Biochemist: How does a nanobody grip a surface that mixes opposite charges, exposed backbone and hydrophobic patches? That is the problem posed by this site on a bacterial nuclear transport factor 2 family protein.

The target is MKKFAMCATLLFLVTACGGDRISEVESVRREIQAALDRSTQATFNEDIEAYMAELPPDFTIKDESGEEITREKQKENILRDWSVILRTLHLVQTVDSVRINNGVAIVETSQRWEREMLRPDKSGTDIVLTTQRHRETWKQHNGKWYGYDIVELGGEIFINGQPYKP

The starting nanobody is QVQLQESGGGLVQAGGSLRLSCVASGRTISDDRMVWFRQAPGKERKFVAAIFGGFTNYAESVKGRFTISRDNAKNTVHLQMNSLKPEDTAVYYCHSYTAKYGEDYWGKGTQVTVSS

Predicted starting complex, target first:
């Protein structure tokens, strides 16, 4: 019998009822956290090939004019963004929640990134700490989870330990 | 282990040019972030120019006058310094950072003196 057993024991707080759904969500959460951890490590190490490997293979990226850009152009954009970061001091991304509907995972994440970076005017460097929250849409492609849409929910910026408001 | 050796400093008149070189040994630096810093007497060390991932960044005070470049065949980074000014007088340091290993290395510096 593949079905879960009836919840017959009143003395235990642990129940088998709904275990398949709870196990599915927890499995998906772990896989998505592992994917975020790989992207985190790639960013921390400035490993562009490892970073690009976590992007969906069918990903369509558009520039500001609405034109599709190549994966090579996206790689160039990432390297340009990294070029003003002299070093990453701390980076972590955390899955805060996961909801699954029809094979799509809606994921909320938190990011904390502390880095020494060039000032926009290039007069010197600052220690910049950002916190960000995102809502992300994740889907499987050939059995691997990928993030397809990312919506910023808010965050804070600290420059040299002081709050910054753009 | 990476060792960095700067060369090409010296005395030059204002308006002149110098080309600094930073030769690395011990490991290939083609993927490293390479940065030139300078330190004037009595002042803190300041960013001059950086090269990483095919992109360059310059301090505003040197933009348009200085050019950083990389010669991977010689494991070397250069700083071409044109239209030199007395305020460019400093010891120039080469710096290598490799995020993958968490390692950074400094050269011993080369003096640049620009006379008016």
């Amino acid at each position: 019998m593949k079905k879960f057993a009836m919840c017959a024991t009143l003395l235990f707080l642990v129940t088998a009822c709904g275990g398949d759904r709870i196990s599915e969500v927890e499995s998906v959460r772990r896989e998505i956290q592992a994917a975020l951890d790989r992207s985190t490590q790639a960013t921390f190490n400035e490993d562009i090939e490892a970073y690009m490997a976590e992007l969906p293979p069918d990903f369509t990226i558009k520039d500001e004019s609405g034109e599709e850009i190549t994966r090579e152009k996206q790689k160039e954009n990432i390297l340009r963004d990294w070029s003003v970061i002299l070093r990453t001091l701390h980076l972590v991304q955390t899955v805060d929640s996961v909801r699954i509907n029809n094979g799509v995972a809606i994921v909320e994440t938190s990011q904390r990134w502390e880095r020494e970076m060039l000032r926009p005017d290039k007069s010197g460097t600052d220690i910049v700490l950002t916190t960000q929250r995102h809502r992300e849409t994740w889907k499987q492609h050939n059995g691997k989870w990928y993030g397809y849409d990312i919506v910023e929910l808010g965050g804070e910026i600290f420059i040299n330990g002081q709050p910054y408001k753009p | 282990q990476v060792q960095l050796q700067e060369s090409g400093g010296g005395l030059v008149q204002a308006g002149g040019s110098l080309r600094l070189s930073c030769v690395a040994s011990g490991r290939t630096i083609s993927d490293d972030r390479m940065v030139w810093f300078r330190q004037a007497p009595g002042k803190e060390r300041k960013f001059v120019a950086a090269i990483f991932g095919g992109f360059t960044n310059y301090a505003e005070s040197v933009k348009g006058r200085f050019t950083i470049s990389r010669d991977n065949a010689k494991n070397t980074v250069h700083l071409q310094m044109n239209s030199l000014k007395p305020e460019d007088t400093a010891v120039y340091y080469c710096h290598s950072y490799t995020a993958k290993y968490g390692e950074d290395y400094w050269g011993k510096g080369t003096q640049v003196t620009v006379s008016s």

Structural biologist: Every structure and binding effect here is computed, not measured. Numbering runs sequentially along each chain, without an antibody scheme, and residues are the binder's unless I assign them to the target.

Biochemist: What does R33N do in CDR1?

Structural biologist: Predicted binding is far weaker. R33 forms a salt bridge with target E46, hydrogen-bonds to the target backbone at W82, I85 and L86, and rests against that leucine. The variant has no reliable pose, probably because asparagine lacks arginine's reach and charge.

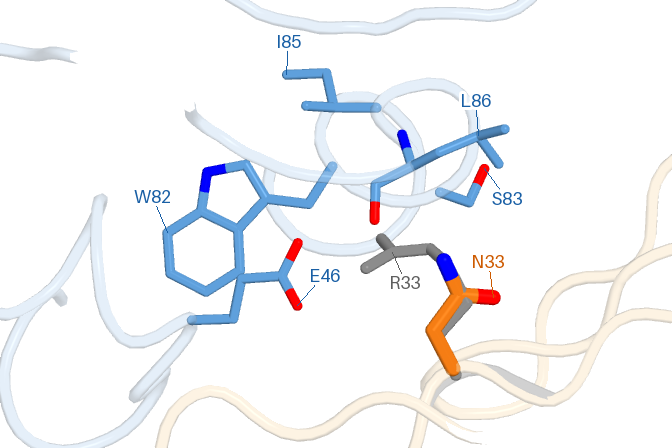
R33N overlaid on the earlier pose near target E46, W82, I85 and L86, with the old side chain gray, the new orange and target residues blue. Here and below, any dashes link polar atoms that lie close in one sampled model; some don't hold up in repeat predictions, and the text doesn't count them.

Biochemist: And G53A, in CDR2?

Structural biologist: It is predicted to bind better and becomes the running best. Glycine only grazes target L79, whereas alanine packs against it, its methyl group plausibly filling a small hydrophobic gap.

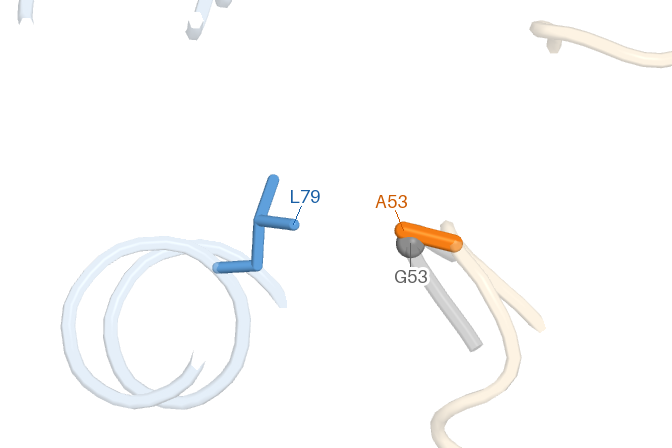
G53A beside target L79.

Biochemist: What about adding G54K, Y58D, T98N and D104E?

Structural biologist: This is expected to be a stronger binder, so all four carry forward. Position 54 gains a salt bridge with target E76, and F52 now meets target L79. In CDR3, E104 preserves the bridge to target R87 and position 98 still lacks steady contact, while CDR2 position 58 still brushes target K122. The new charge pair may explain the gain, but it isn't isolated.

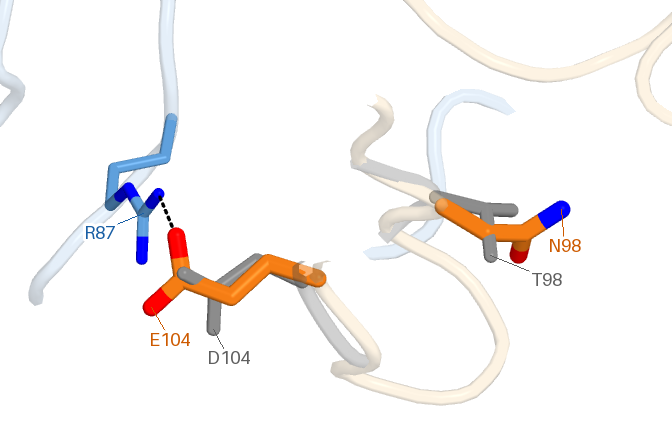
D104E and T98N with target R87.

Biochemist: How do F55W and Y97K fare?

Structural biologist: The variant is predicted to bind much worse than the running best. W55 keeps phenylalanine's contacts with target E76, L79 and R80 and adds target S83. K97 trades packing against target R87 for a hydrogen bond to the target's F44 backbone, and R33 and N57 each swap a hydrogen bond. Lysine may repel the target's arginine, or tryptophan's bulk may shift the fit.

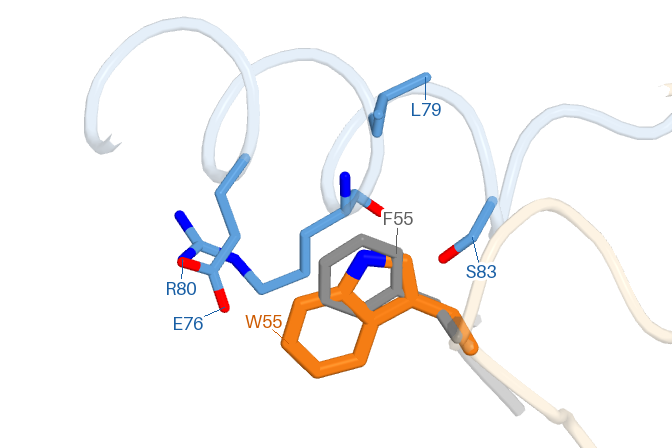
F55W with target E76, L79, R80 and S83.

Biochemist: And A59W with Y101R?

Structural biologist: Predicted binding is stronger, and both join the running best. A59 hardly reaches target K122, but tryptophan lies against target K122 and S123, and framework K46 and F47 gain contacts on that loop. Position 101 has no steady contact either way, so the broad ring is the likelier, though unproven, contributor.

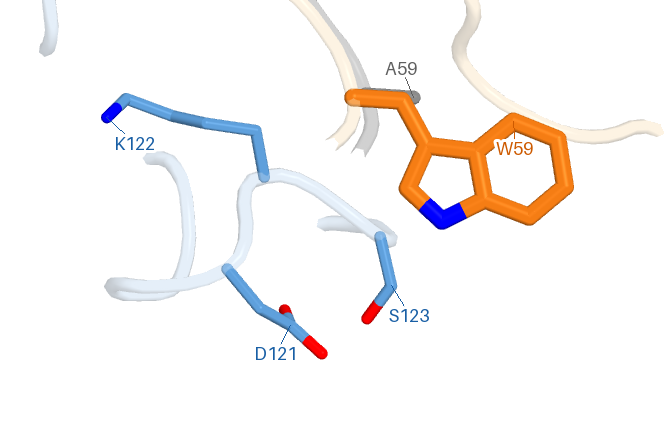
A59W beside target D121, K122 and S123.

Biochemist: What happens with F52L, F55L, D58L and Y97D?

Structural biologist: A far weaker binder is expected, with no dependable pose. Three rings disappear: F52 against target E46, L79, W82 and S83, F55 along the target helix, and Y97 against target R87. Losing that packing probably matters more than losing D58's glancing contacts.

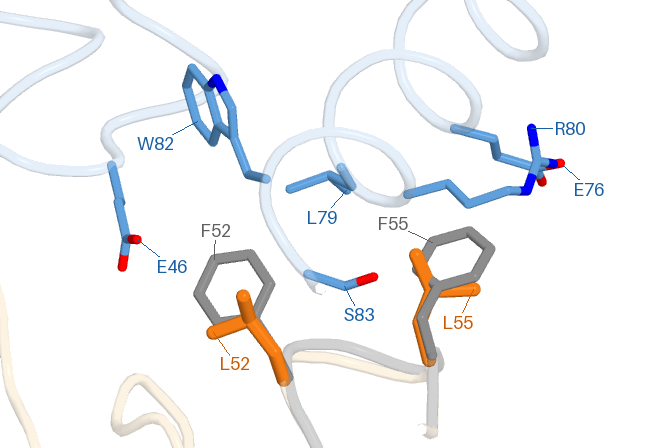
F52L and F55L on the earlier pose near target L79, R80 and W82.

Biochemist: Suppose F52L comes with N57Y?

Structural biologist: That is predicted to bind far worse, and its placement is uncertain. N57 hydrogen-bonds to both the backbone and side chain of target S83 while touching target L118 and K122. Tyrosine may be too large there, though F52L could also be responsible.

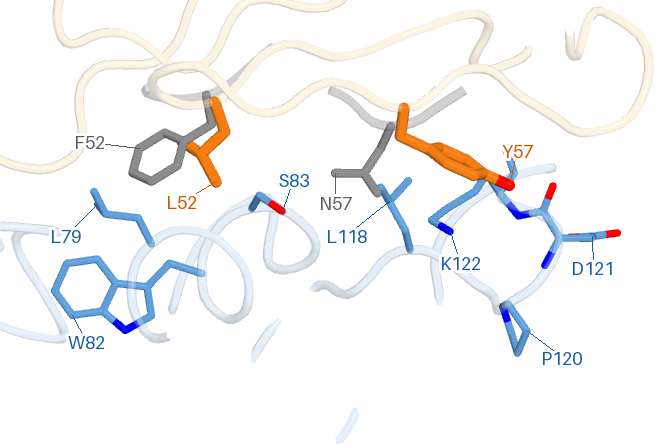
F52L and N57Y on the earlier pose near target W82, S83 and L118.

Biochemist: What of N57W, W59G, Y97E and K100Q?

Structural biologist: Predicted binding is much weaker, without a trustworthy pose. The edits remove N57's amide, the rings at 59 and 97, and the charge that pairs K100 with target D47. Any of these losses could contribute.

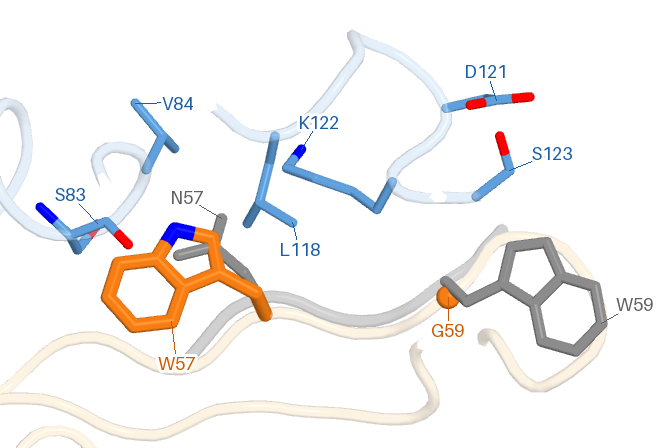
N57W and W59G on the earlier pose near target S83, K122 and S123.

Biochemist: And R33V, F52W, F55W and A99N?

Structural biologist: They are expected to give a much weaker binder, and no convincing pose emerges. Valine cannot replace arginine's polar bonds. Larger side chains might also crowd the target helix, or target N45 and E46, where A99 sits.

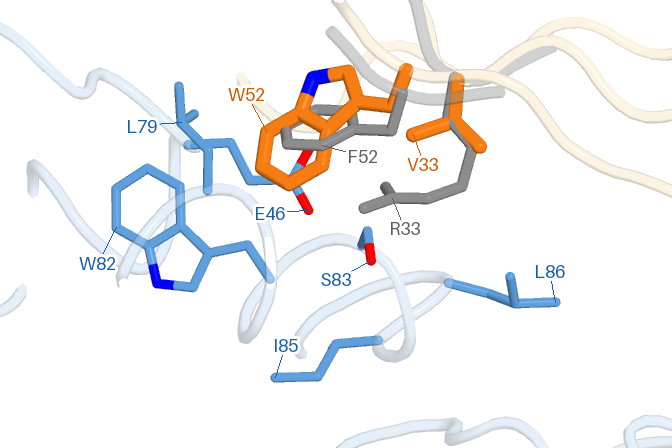
F52W and R33V on the earlier pose near target E46, W82 and L86.

Biochemist: How about R33I with N57Q?

Structural biologist: The pair is predicted to bind far worse, leaving the pose unresolved. Isoleucine could offer packing but no charge, and glutamine's extra carbon may misplace the amide that meets target S83.

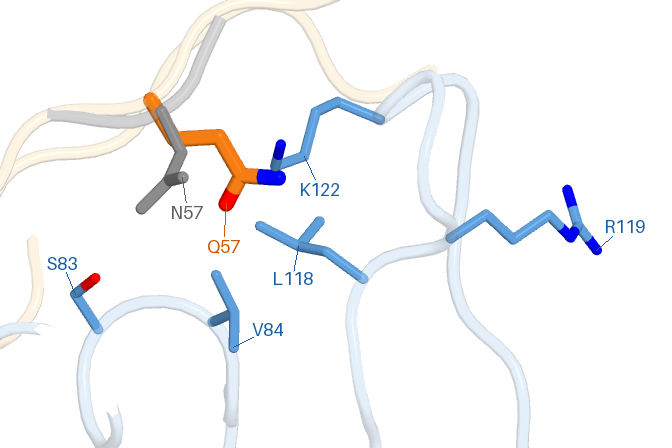
N57Q on the earlier pose near target S83, L118 and K122.

Biochemist: What do R33A, W59S, Y97M and A99E do?

Structural biologist: Predicted binding is again far weaker, with no settled pose. The arginine and two contacting rings are gone, and E99 would put a negative charge near target E46, plausibly adding repulsion.

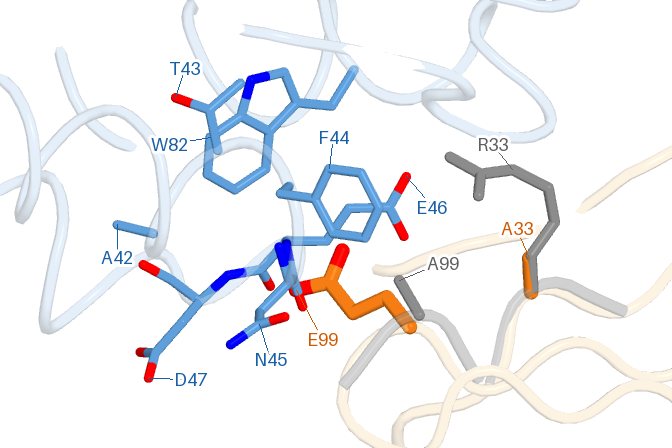
A99E and R33A on the earlier pose near target N45, E46 and D47.

Biochemist: And K54T, N57H, D58Y and W59A?

Structural biologist: This variant is predicted to bind worse. T54 loses the bridge to target E76, A59 and Y58 only skim target K122, and K46 lets go of target S83. H57 loses the backbone bond to target S83 but keeps the side-chain bond and adds packing on target V84, which may limit the damage.

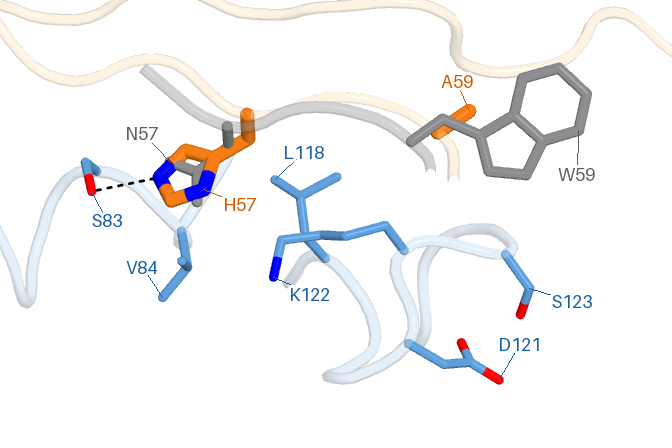
N57H and W59A with target S83, V84, K122 and S123.

Biochemist: What does Y97F do alone?

Structural biologist: Predicted binding is essentially unchanged, so the running best keeps Y97. Phenylalanine also lies against target R87, suggesting that the hydroxyl adds little. Elsewhere, K46 loses its packing against target S123.

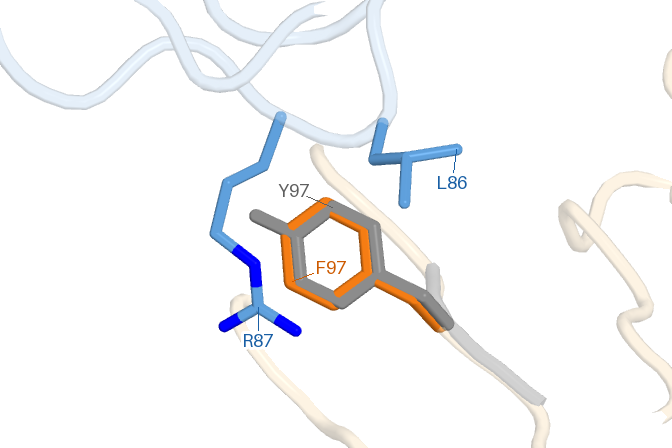
Y97F beside target L86 and R87.

Biochemist: How do A53V, K54R, D58Y and W59A compare?

Structural biologist: A much weaker binder is expected. R54 retains the bridge to target E76, but V53 scarcely meets target L79. Y58 and A59 only brush target K122, and K46 and F47 lose contacts on that loop. Losing tryptophan probably hurts, and branched valine may fit poorly where alanine sits, but the effects aren't separated.

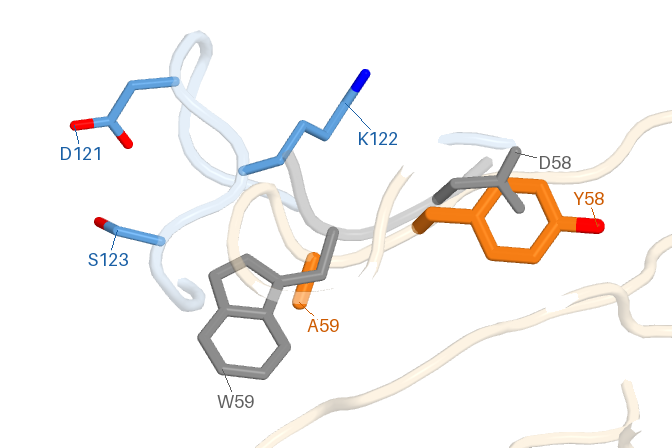
W59A and D58Y with target D121, K122 and S123.

Biochemist: And F52L with K54Y?

Structural biologist: It is predicted to bind far worse and cannot be placed reliably. Leucine offers less surface to the target helix, and tyrosine cannot form a salt bridge with target E76. Either could matter.

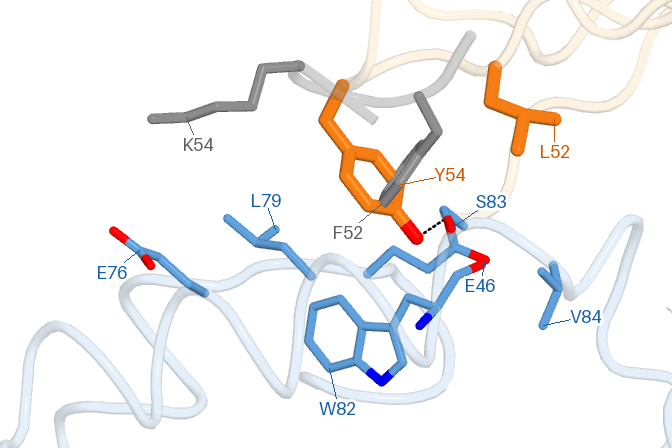
F52L and K54Y with target E76, L79 and W82.

Biochemist: What about R33G, F52N, F55H and A99L?

Structural biologist: Predicted binding is far weaker, with no credible pose. The arginine's bonds are removed, two hydrophobic rings give way to more polar groups, and position 99 grows. Together these probably undo the fit around target E46 and the helix.

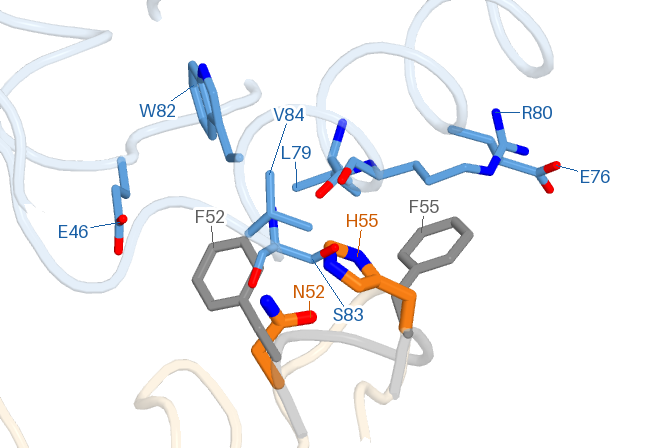
F55H and F52N on the earlier pose near target E46, L79, R80 and W82.

Biochemist: Which design is best overall?

Structural biologist: The one carrying G53A, G54K, Y58D, A59W, T98N, Y101R and D104E. It is predicted to bind far better than the start, with a confidently modelled interface.

Its sequence is QVQLQESGGGLVQAGGSLRLSCVASGRTISDDRMVWFRQAPGKERKFVAAIFAKFTNDWESVKGRFTISRDNAKNTVHLQMNSLKPEDTAVYYCHSYNAKRGEEYWGKGTQVTVSS

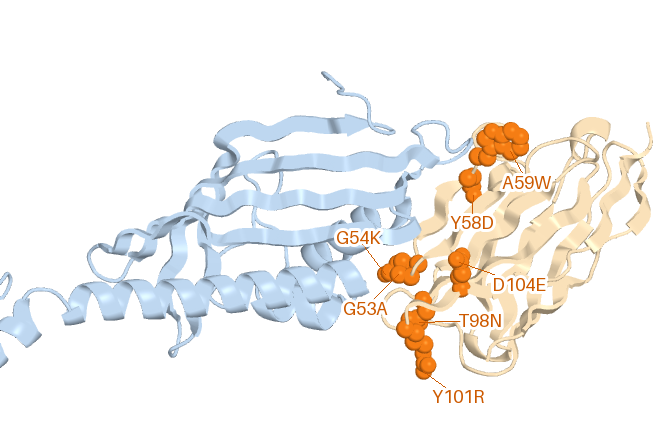
The final complex, with the target pale blue, the binder pale orange and side chains that differ from the start as orange spheres.

Biochemist: So what does this target want from a binder?

Structural biologist: The predictions favor arginine at 33, joining target E46 to nearby target backbone. Along the target helix, they favor phenylalanines at 52 and 55, a small alanine at 53, a positive charge at 54 facing target E76, and a compact hydrogen-bonding asparagine at 57. Tryptophan at 59 covers the target's K122 loop, helped by K46 and F47. In CDR3, they favor tyrosine or phenylalanine at 97 and an acid at 104 for target R87, a small residue at 99, and lysine at 100 for target D47.

They argue against replacing R33, shrinking the contacting rings, enlarging 57 or putting a charge at 97. Only positions 33, 53 and 97 have single-edit evidence, so the other preferences are inferred from combined edits and modelled contacts.